# Mutating a minibinder against a clostridial endonuclease-like protein

The surface in play is a patch of strands, loops and the end of one helix on a PD-(D/E)XK endonuclease-like domain-containing protein from Clostridia. A 74-residue minibinder covers it, mainly with its third and fourth helices. Every structure and binding outcome here comes from computational prediction, and none has been measured.

Target sequence: MIITNKLNLPHALVDMAQRNLELKPNEYRVTSLLKGIRETILERRHKDEIEQDVSDMIWLLFGTAVHSIIEHHKEGDYEFKEERIKVCIGDYILSGQFDLYNAETKTITDYKTCSVWKVIFGDYSDWRKQTLIYAYMISRFGFDVENAEIVALMKDHSKRDAKIKDNYPPLPVQKITFHFTAEDFIEIEEWLNQRFAEIAEAEKLPDEQLPLCTPEERFNTGDKYAVMKKGRKTALRVLDTKEEAEAWKAANGGDYIEIRPGEDKKCLEYCSVCKFCNYYKEVVANVGQPETIQCGS

Starting binder: SLAGVDLRALTQAELDDWAHALARQPDDAGALEYLARVVRENQRVKVQLMRWYQKYMDEVPPEFVRAVEDVLRS

Co-folded model of the target and the binder:
Amino acid sequence: MIITNKLNLPHALVDMAQRNLELKPNEYRVTSLLKGIRETILERRHKDEIEQDVSDMIWLLFGTAVHSIIEHHKEGDYEFKEERIKVCIGDYILSGQFDLYNAETKTITDYKTCSVWKVIFGDYSDWRKQTLIYAYMISRFGFDVENAEIVALMKDHSKRDAKIKDNYPPLPVQKITFHFTAEDFIEIEEWLNQRFAEIAEAEKLPDEQLPLCTPEERFNTGDKYAVMKKGRKTALRVLDTKEEAEAWKAANGGDYIEIRPGEDKKCLEYCSVCKFCNYYKEVVANVGQPETIQCGS
Amino acid sequence: SLAGVDLRALTQAELDDWAHALARQPDDAGALEYLARVVRENQRVKVQLMRWYQKYMDEVPPEFVRAVEDVLRS
């Protein structure tokens, strides 16, 4: 990875941004399994060509700084903390780093930095899956894991908004608990085996033939359907489905329906390998031309 | 002897020293079996062994690493 420093930020930030762990050729991190396979394979193949500025990595550095709190914690008699854990899955090595495990409470504790909007929307399925993978890995060493506890640190929390908005978290920290069942462990083992089978097949493919990231993996915002009137620039109404737009148009008027394509926000704003991705170059970069749905067809 | 040490009474540093000593005596099946029995019965010793494993697994012979992994899983 090529690290640039366009703002001439202090060396302490640059040094922290350059810290990297070498991975074996068959080793994948838990976080890499949770991304699109295309993104993960492109990152590995082009690791020496990826360019990032220190200013684009600040949120990663916040995550690293939060983990230093755990580094200073003296482990109790029944705890072990964020040293590397590795397990073999077929011909692959899965490696991960969780913050803390307590064998008495059978609980993983993990610290996350996030937007307040993560907590407001309340979709923790990604965090649950990540901590379940860690629980599986810990269980491979004969430890029981029944729970995970997330300590979410909301880096953009506003005290003013907490006072005036009804659905706003009252404090800049939130605790979220997951409970794991025997079925969860069966399912995550199957998912891991399947994921590495998909990786094995993808590793054989050239860049242009890698599996497309799913709409979820691309953070696609979803298509919108605008009921339009001839001679007017603004939509009469914008709806989430074609059927709703057709029904509204039939009931309320309008001349045609304009399809407003969803945006692949991850590809546009966050993907470090977009310059190596033919989907980005041929499709994502060209988004913005609406399609027209023909009336009475 | 290594099997004569009460593992349940050791500090982390003392367990680390004991495990390193066992790594240098790969033939001591009795000590390894003793470790396995204590780990099955005593969660604190199991956690101490996991900490030793995480810290030192790259510094000891791979065969011994595998033996410790089997003890932890037992």

The target offers aromatic side chains, including Y78, F80, F141 and F143, alongside charged ones such as E75, E83 and R140. Each candidate below carries mutations in the binder and is compared with the parent, the best design so far.

## V47T/E69D

What happens to affinity for the target when V47T/E69D is introduced?

Result: Predicted affinity falls.

In helix 3, V47 rests against target Y78 and E79, whereas the more polar threonine touches F80. Binder R44 also loses target D77 and Y78. In helix 4, E69 only grazes target F141, while aspartate reaches C88 and forms a salt bridge with R140. That bridge does not rescue the pair, and neither mutation can be blamed individually. The starting design stays.

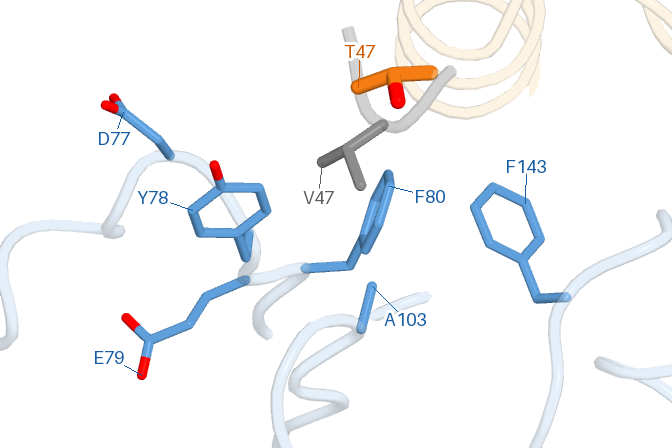
V47T near target Y78, E79 and F80, with the old side chain in gray, the new one in orange and target residues in blue. Dashes in these pictures mark polar contacts in a single prediction; a bond that most other predictions lack is treated as absent in the text.

## R44Q

Is R44Q a gain, a loss or neutral for binding?

Result: A predicted loss.

R44, in helix 3, lies against target D77 and Y78. The shorter, uncharged glutamine keeps no lasting contact, and binder V47 also slips off Y78. This end of the helix may be seated less well, though other contacts shift too. The parent is unchanged.

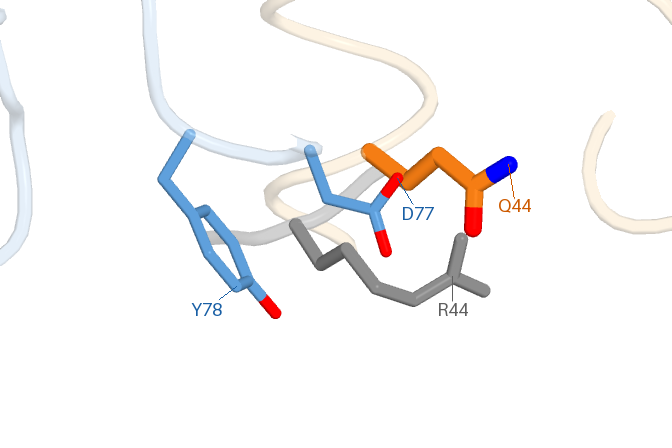
R44Q beside target D77 and Y78.

## D58V/R73G

Is D58V/R73G harmful or helpful to the complex?

Result: Very harmful, by prediction.

In the parent, binder loop residue D58 forms a salt bridge with target R84, and R73 in helix 4 leans on target R140 and F141. Valine cannot make that bridge, and glycine has no side chain to pack. The candidate yields no reliable binding arrangement, so either loss could be responsible. It is dropped.

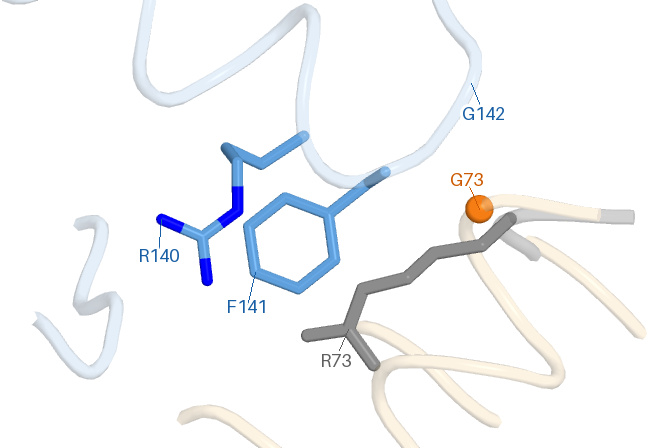
R73G with target R140, F141 and G142.

## R51K/Q54F

In which direction does R51K/Q54F push binding?

Result: Upward, in the prediction.

Both positions are in helix 3. Lysine preserves R51's salt bridge to target E75 and its hydrogen bonds to the backbone of G76 and E79, and adds packing on F80. Where Q54 touches only target E83, phenylalanine also reaches F80, I85 and F98. Covering that hydrophobic patch plausibly helps, although the mutations are not tested separately. This becomes the parent.

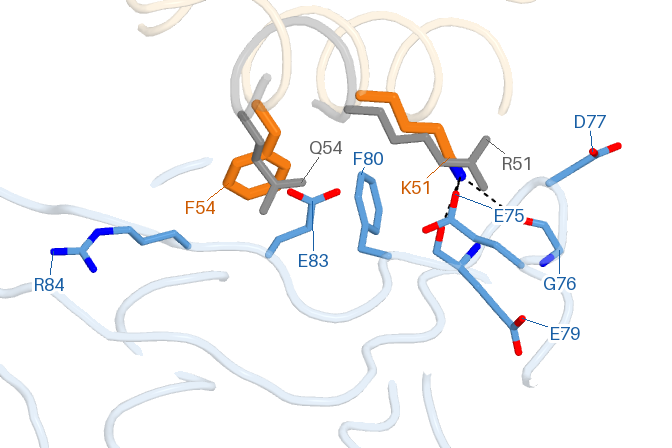
R51K/Q54F among target E75, G76, E79, F80 and E83.

## R44W

Would R44W make the binder better?

Result: Probably not; predicted binding looks unchanged.

In this parent, R44 touches only target Y78. Tryptophan keeps that contact and adds D77, but a large ring may have little to gain beside a charged loop residue. Arginine stays.

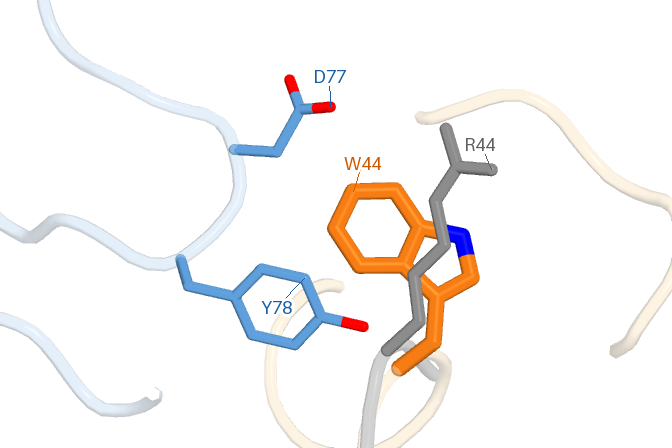
R44W next to target D77 and Y78.

## M50Q

Does M50Q favor binding or disfavor it?

Result: The prediction strongly disfavors it.

M50 extends from helix 3 into a cluster of target phenylalanines: F80, F141 and F143. Glutamine is similar in length, but its amide needs hydrogen-bond partners that these rings supply poorly. That mismatch likely explains why no dependable complex emerges. Methionine stays.

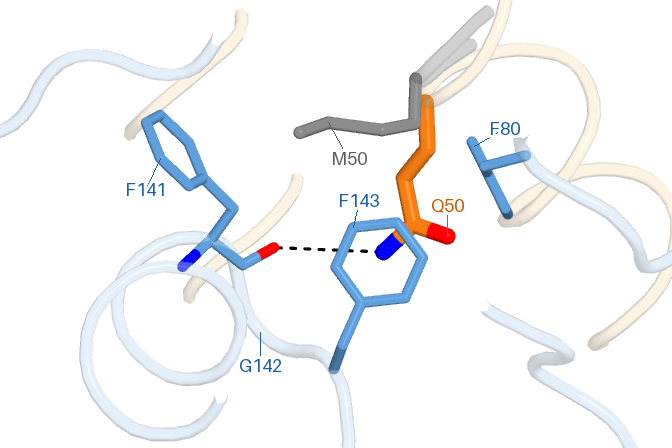
M50Q with target F80, F141 and F143.

## R44T

How does affinity respond to R44T?

Result: Predicted affinity holds steady.

Threonine replaces arginine's packing against target Y78 with a hydrogen bond to the same residue. The exchange appears even, suggesting that this parent does not need a positive charge here. The mutation is not kept.

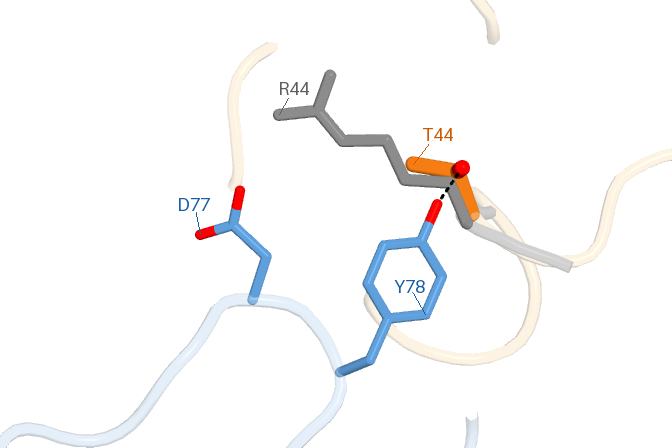
R44T alongside target D77 and Y78.

## Q43L

Should Q43L be labelled a gain, a loss or neutral?

Result: A computed gain.

In the current parent, Q43 in helix 3 only brushes target Y78 and A103. Leucine packs against both. An aromatic ring and a methyl group are natural partners for a branched hydrocarbon, which probably accounts for the improvement. Q43L joins R51K/Q54F in the new parent.

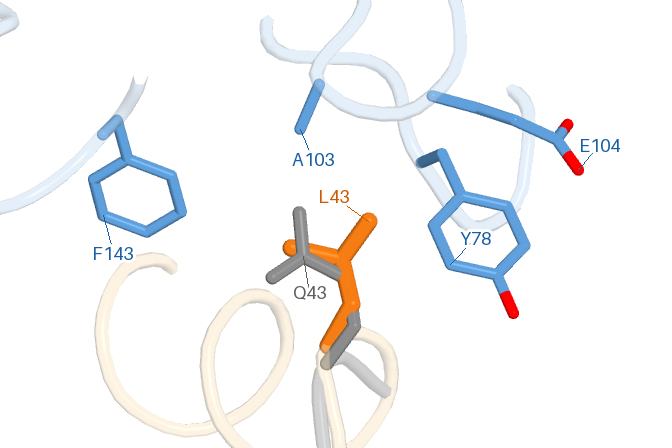
Q43L near target Y78, A103, E104 and F143.

## E69Q

Does E69Q harm or help the complex?

Result: Neither; it is modelled as roughly neutral.

Glutamine removes E69's charge while keeping its shape, and makes the same glancing contact with target F141. Binder L72 picks up target F143, with no evident benefit. Removing the charge alone seems to achieve little, and the parent stands.

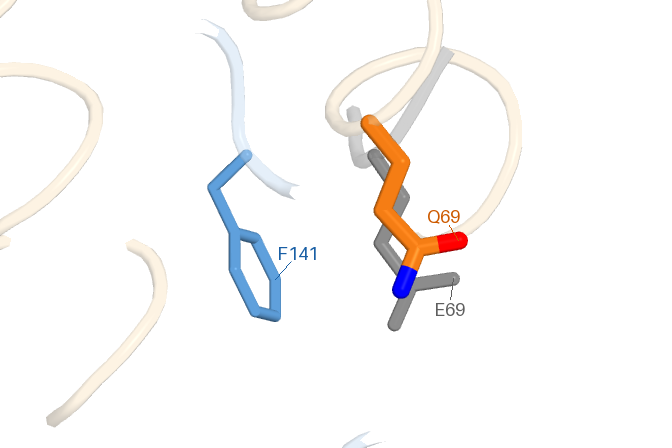
E69Q beside target F141.

## V47W

Which way does V47W move binding?

Result: Sharply downward, by prediction.

V47 sits against target Y78 and F80. Tryptophan reaches F80, E83, F98, Y101 and F143, but the binder shifts on the target. Binder L43 loses Y78 and A103, and R44 loses Y78 too. The ring is probably too bulky for the original fit, so its new contacts come at the expense of established ones. Valine stays.

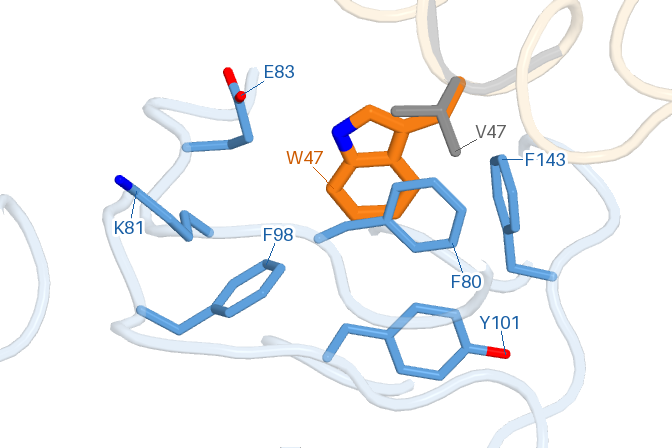
V47W near target F80, E83, F98, Y101 and F143, with the old binder laid onto the new pose.

## Q12R

Would Q12R improve the binder?

Result: Probably not; computed binding is about the same.

Position 12 is in helix 1, and neither glutamine nor arginine makes a persistent contact with the target. The added charge apparently has no partner to act on, and it is not carried forward.

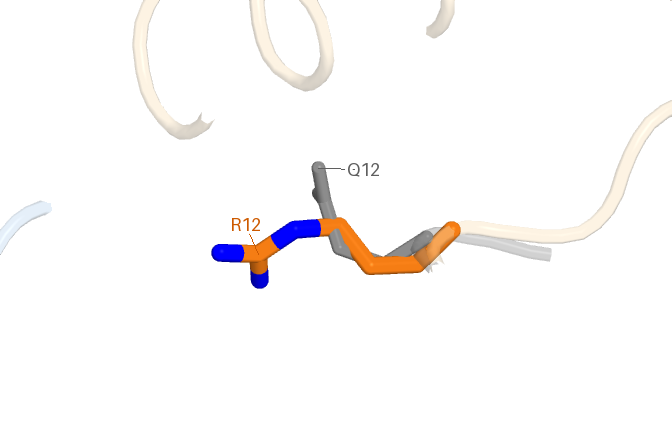
Q12R, with no target residue close enough to be drawn.

## M50E/R73E

Is binding favored or disfavored by M50E/R73E?

Result: Heavily disfavored in the prediction.

One glutamate replaces the methionine that fits among target F80, F141 and F143. The other replaces R73, which in this parent hydrogen-bonds to the backbone of target R140 and packs on F141. No trustworthy pose results. Burying a charge among aromatic rings should be costly, consistent with M50Q, but this pair cannot apportion the damage. Both are discarded.

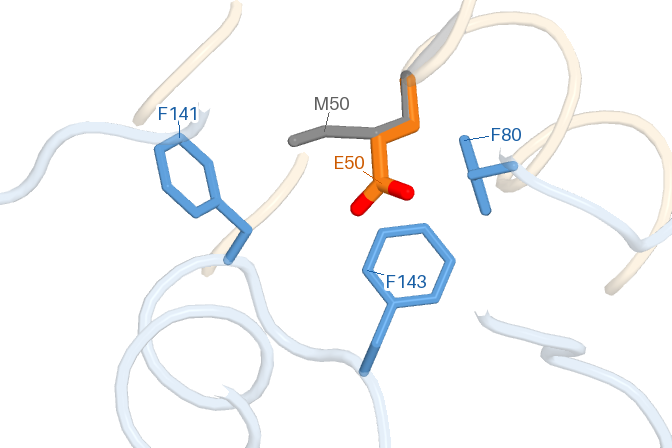
M50E with target F80, F141 and F143, the variant laid onto the earlier design's pose.

## E69V

What does E69V do to affinity?

Result: Predicted affinity rises.

Valine turns E69's faint touch on target F141 into real packing. Nearby, binder L72 gains target F143 and R73 packs on R140, while binder K46 loses its packing on G142. The neutral E69Q also removes the charge and brings L72 onto F143, so the nonpolar contact with F141 is a likelier explanation than either. E69V enters the parent.

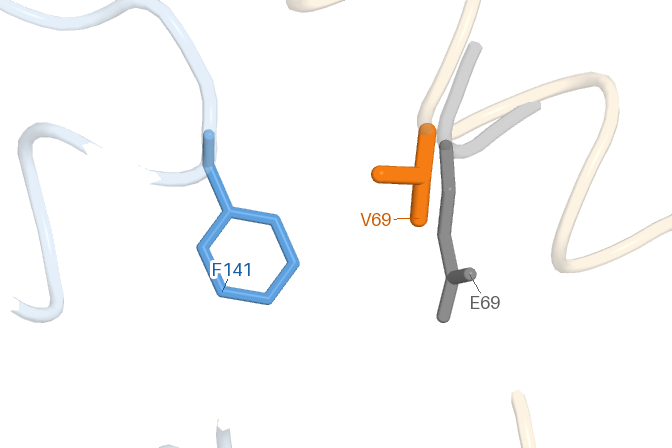
E69V beside target F141.

## R73E

Does R73E count as a gain, a loss or neutral?

Result: A large predicted loss.

R73 sits close to target R140, another positive charge, so reversing it might seem attractive. Glutamate still packs on R140 and F141, but it cannot donate arginine's hydrogen bond to the R140 backbone, and no salt bridge appears. Binder F54 also loses target F98. The backbone bond may be worth more than relief from charge repulsion. Arginine stays.

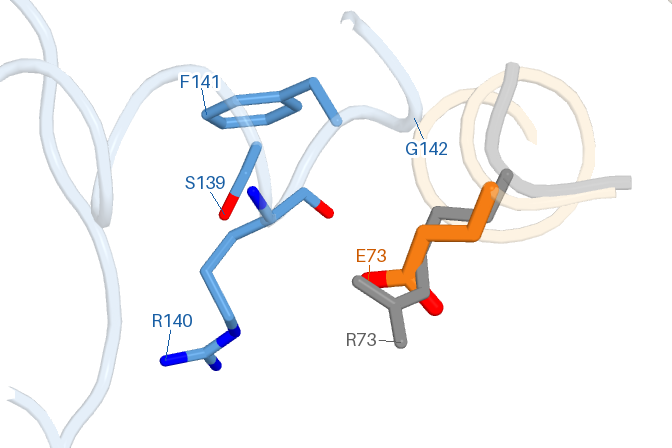
R73E near target S139, R140, F141 and G142.

## F54E/L72A

Is F54E/L72A helpful or harmful at this interface?

Result: Predicted to be severely harmful.

F54 covers target F80, E83, I85 and F98, while L72 in helix 4 lies on F141 and F143. Glutamate brings negative charge to a largely hydrophobic patch beside E83, and alanine shortens the reach toward the rings. Either could explain why the candidate finds no convincing placement. The parent is retained.

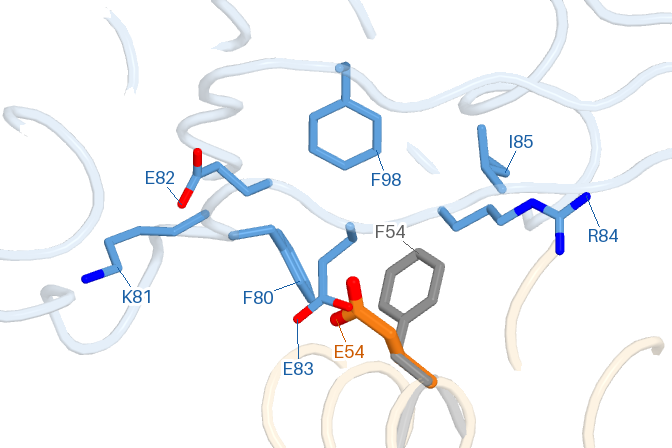
F54E with target F80, E83, I85 and F98, the variant laid onto the earlier design's pose.

## R44G

Where does R44G take binding?

Result: Nowhere; predicted binding stays put.

Without a side chain, position 44 scarcely reaches target Y78, while binder F54 gains a contact with target R84. Together with tryptophan and threonine, this suggests a tolerant position. R44Q's loss occurs in the starting design, so context may matter, but the contacts do not settle the difference. The parent is unchanged.

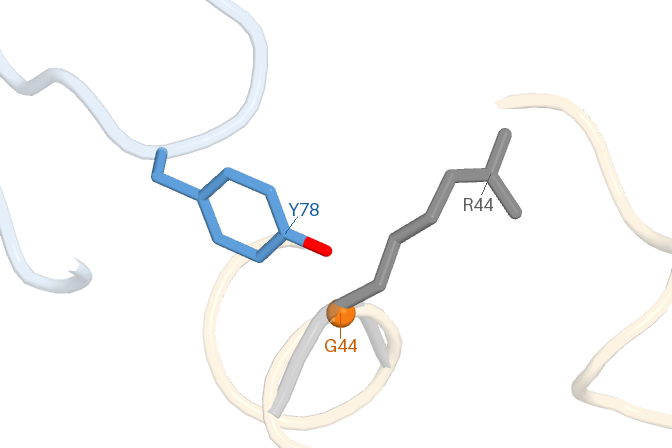
R44G next to target Y78.

## K51Y/L72F

Would K51Y/L72F make a better binder?

Result: Probably not; predicted binding looks far worse.

Tyrosine keeps K51's packing on target F80 and its hydrogen bond to the E79 backbone, but gives up the E75 salt bridge and the G76 backbone bond. Phenylalanine, like L72, touches target F141 and F143, yet binder V69 and R73 both lose F141. Lost polar anchoring, crowding in helix 4, or both could be responsible. Neither mutation is kept.

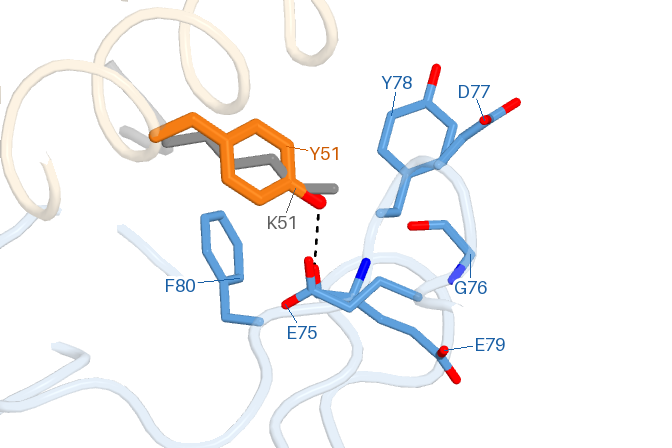
K51Y near target E75, G76, E79 and F80.

## The final design

The best design is Q43L/R51K/Q54F/E69V. It is predicted to bind far better than the starting design, and its interface is modelled with confidence.

Final sequence: SLAGVDLRALTQAELDDWAHALARQPDDAGALEYLARVVRENLRVKVQLMKWYFKYMDEVPPEFVRAVVDVLRS

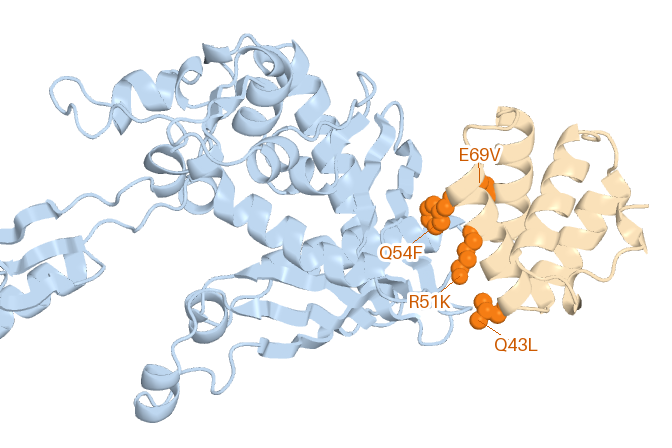
The final complex, with the target in pale blue, the binder in pale orange and side chains that differ from the start as orange spheres.

## What this target wants

The predictions favor well-fitted hydrophobic side chains over the target's aromatic surface. In binder helix 3, that means leucine at 43 against Y78 and A103, compact valine at 47 against Y78 and F80, methionine at 50 among F80, F141 and F143, and phenylalanine at 54 reaching I85 and F98. In helix 4, V69 and L72 cover target F141, as does Y53 from helix 3. The evidence for 54 and 72 comes only from paired mutations.

Around this core, the favored design keeps a positive side chain at 51 for target E75 and the nearby backbone, and arginine at 73 for the R140 backbone. Binder K46 also bonds to the backbone of target G142, though it is never varied. Position 44 appears flexible in the improved parents, and Q12R makes no evident difference.

The predictions argue against polar or charged residues at 50, tryptophan's bulk at 47 and a negative charge at 73. Extra contacts seem worthwhile when they leave the existing packing and backbone hydrogen bonds largely in place.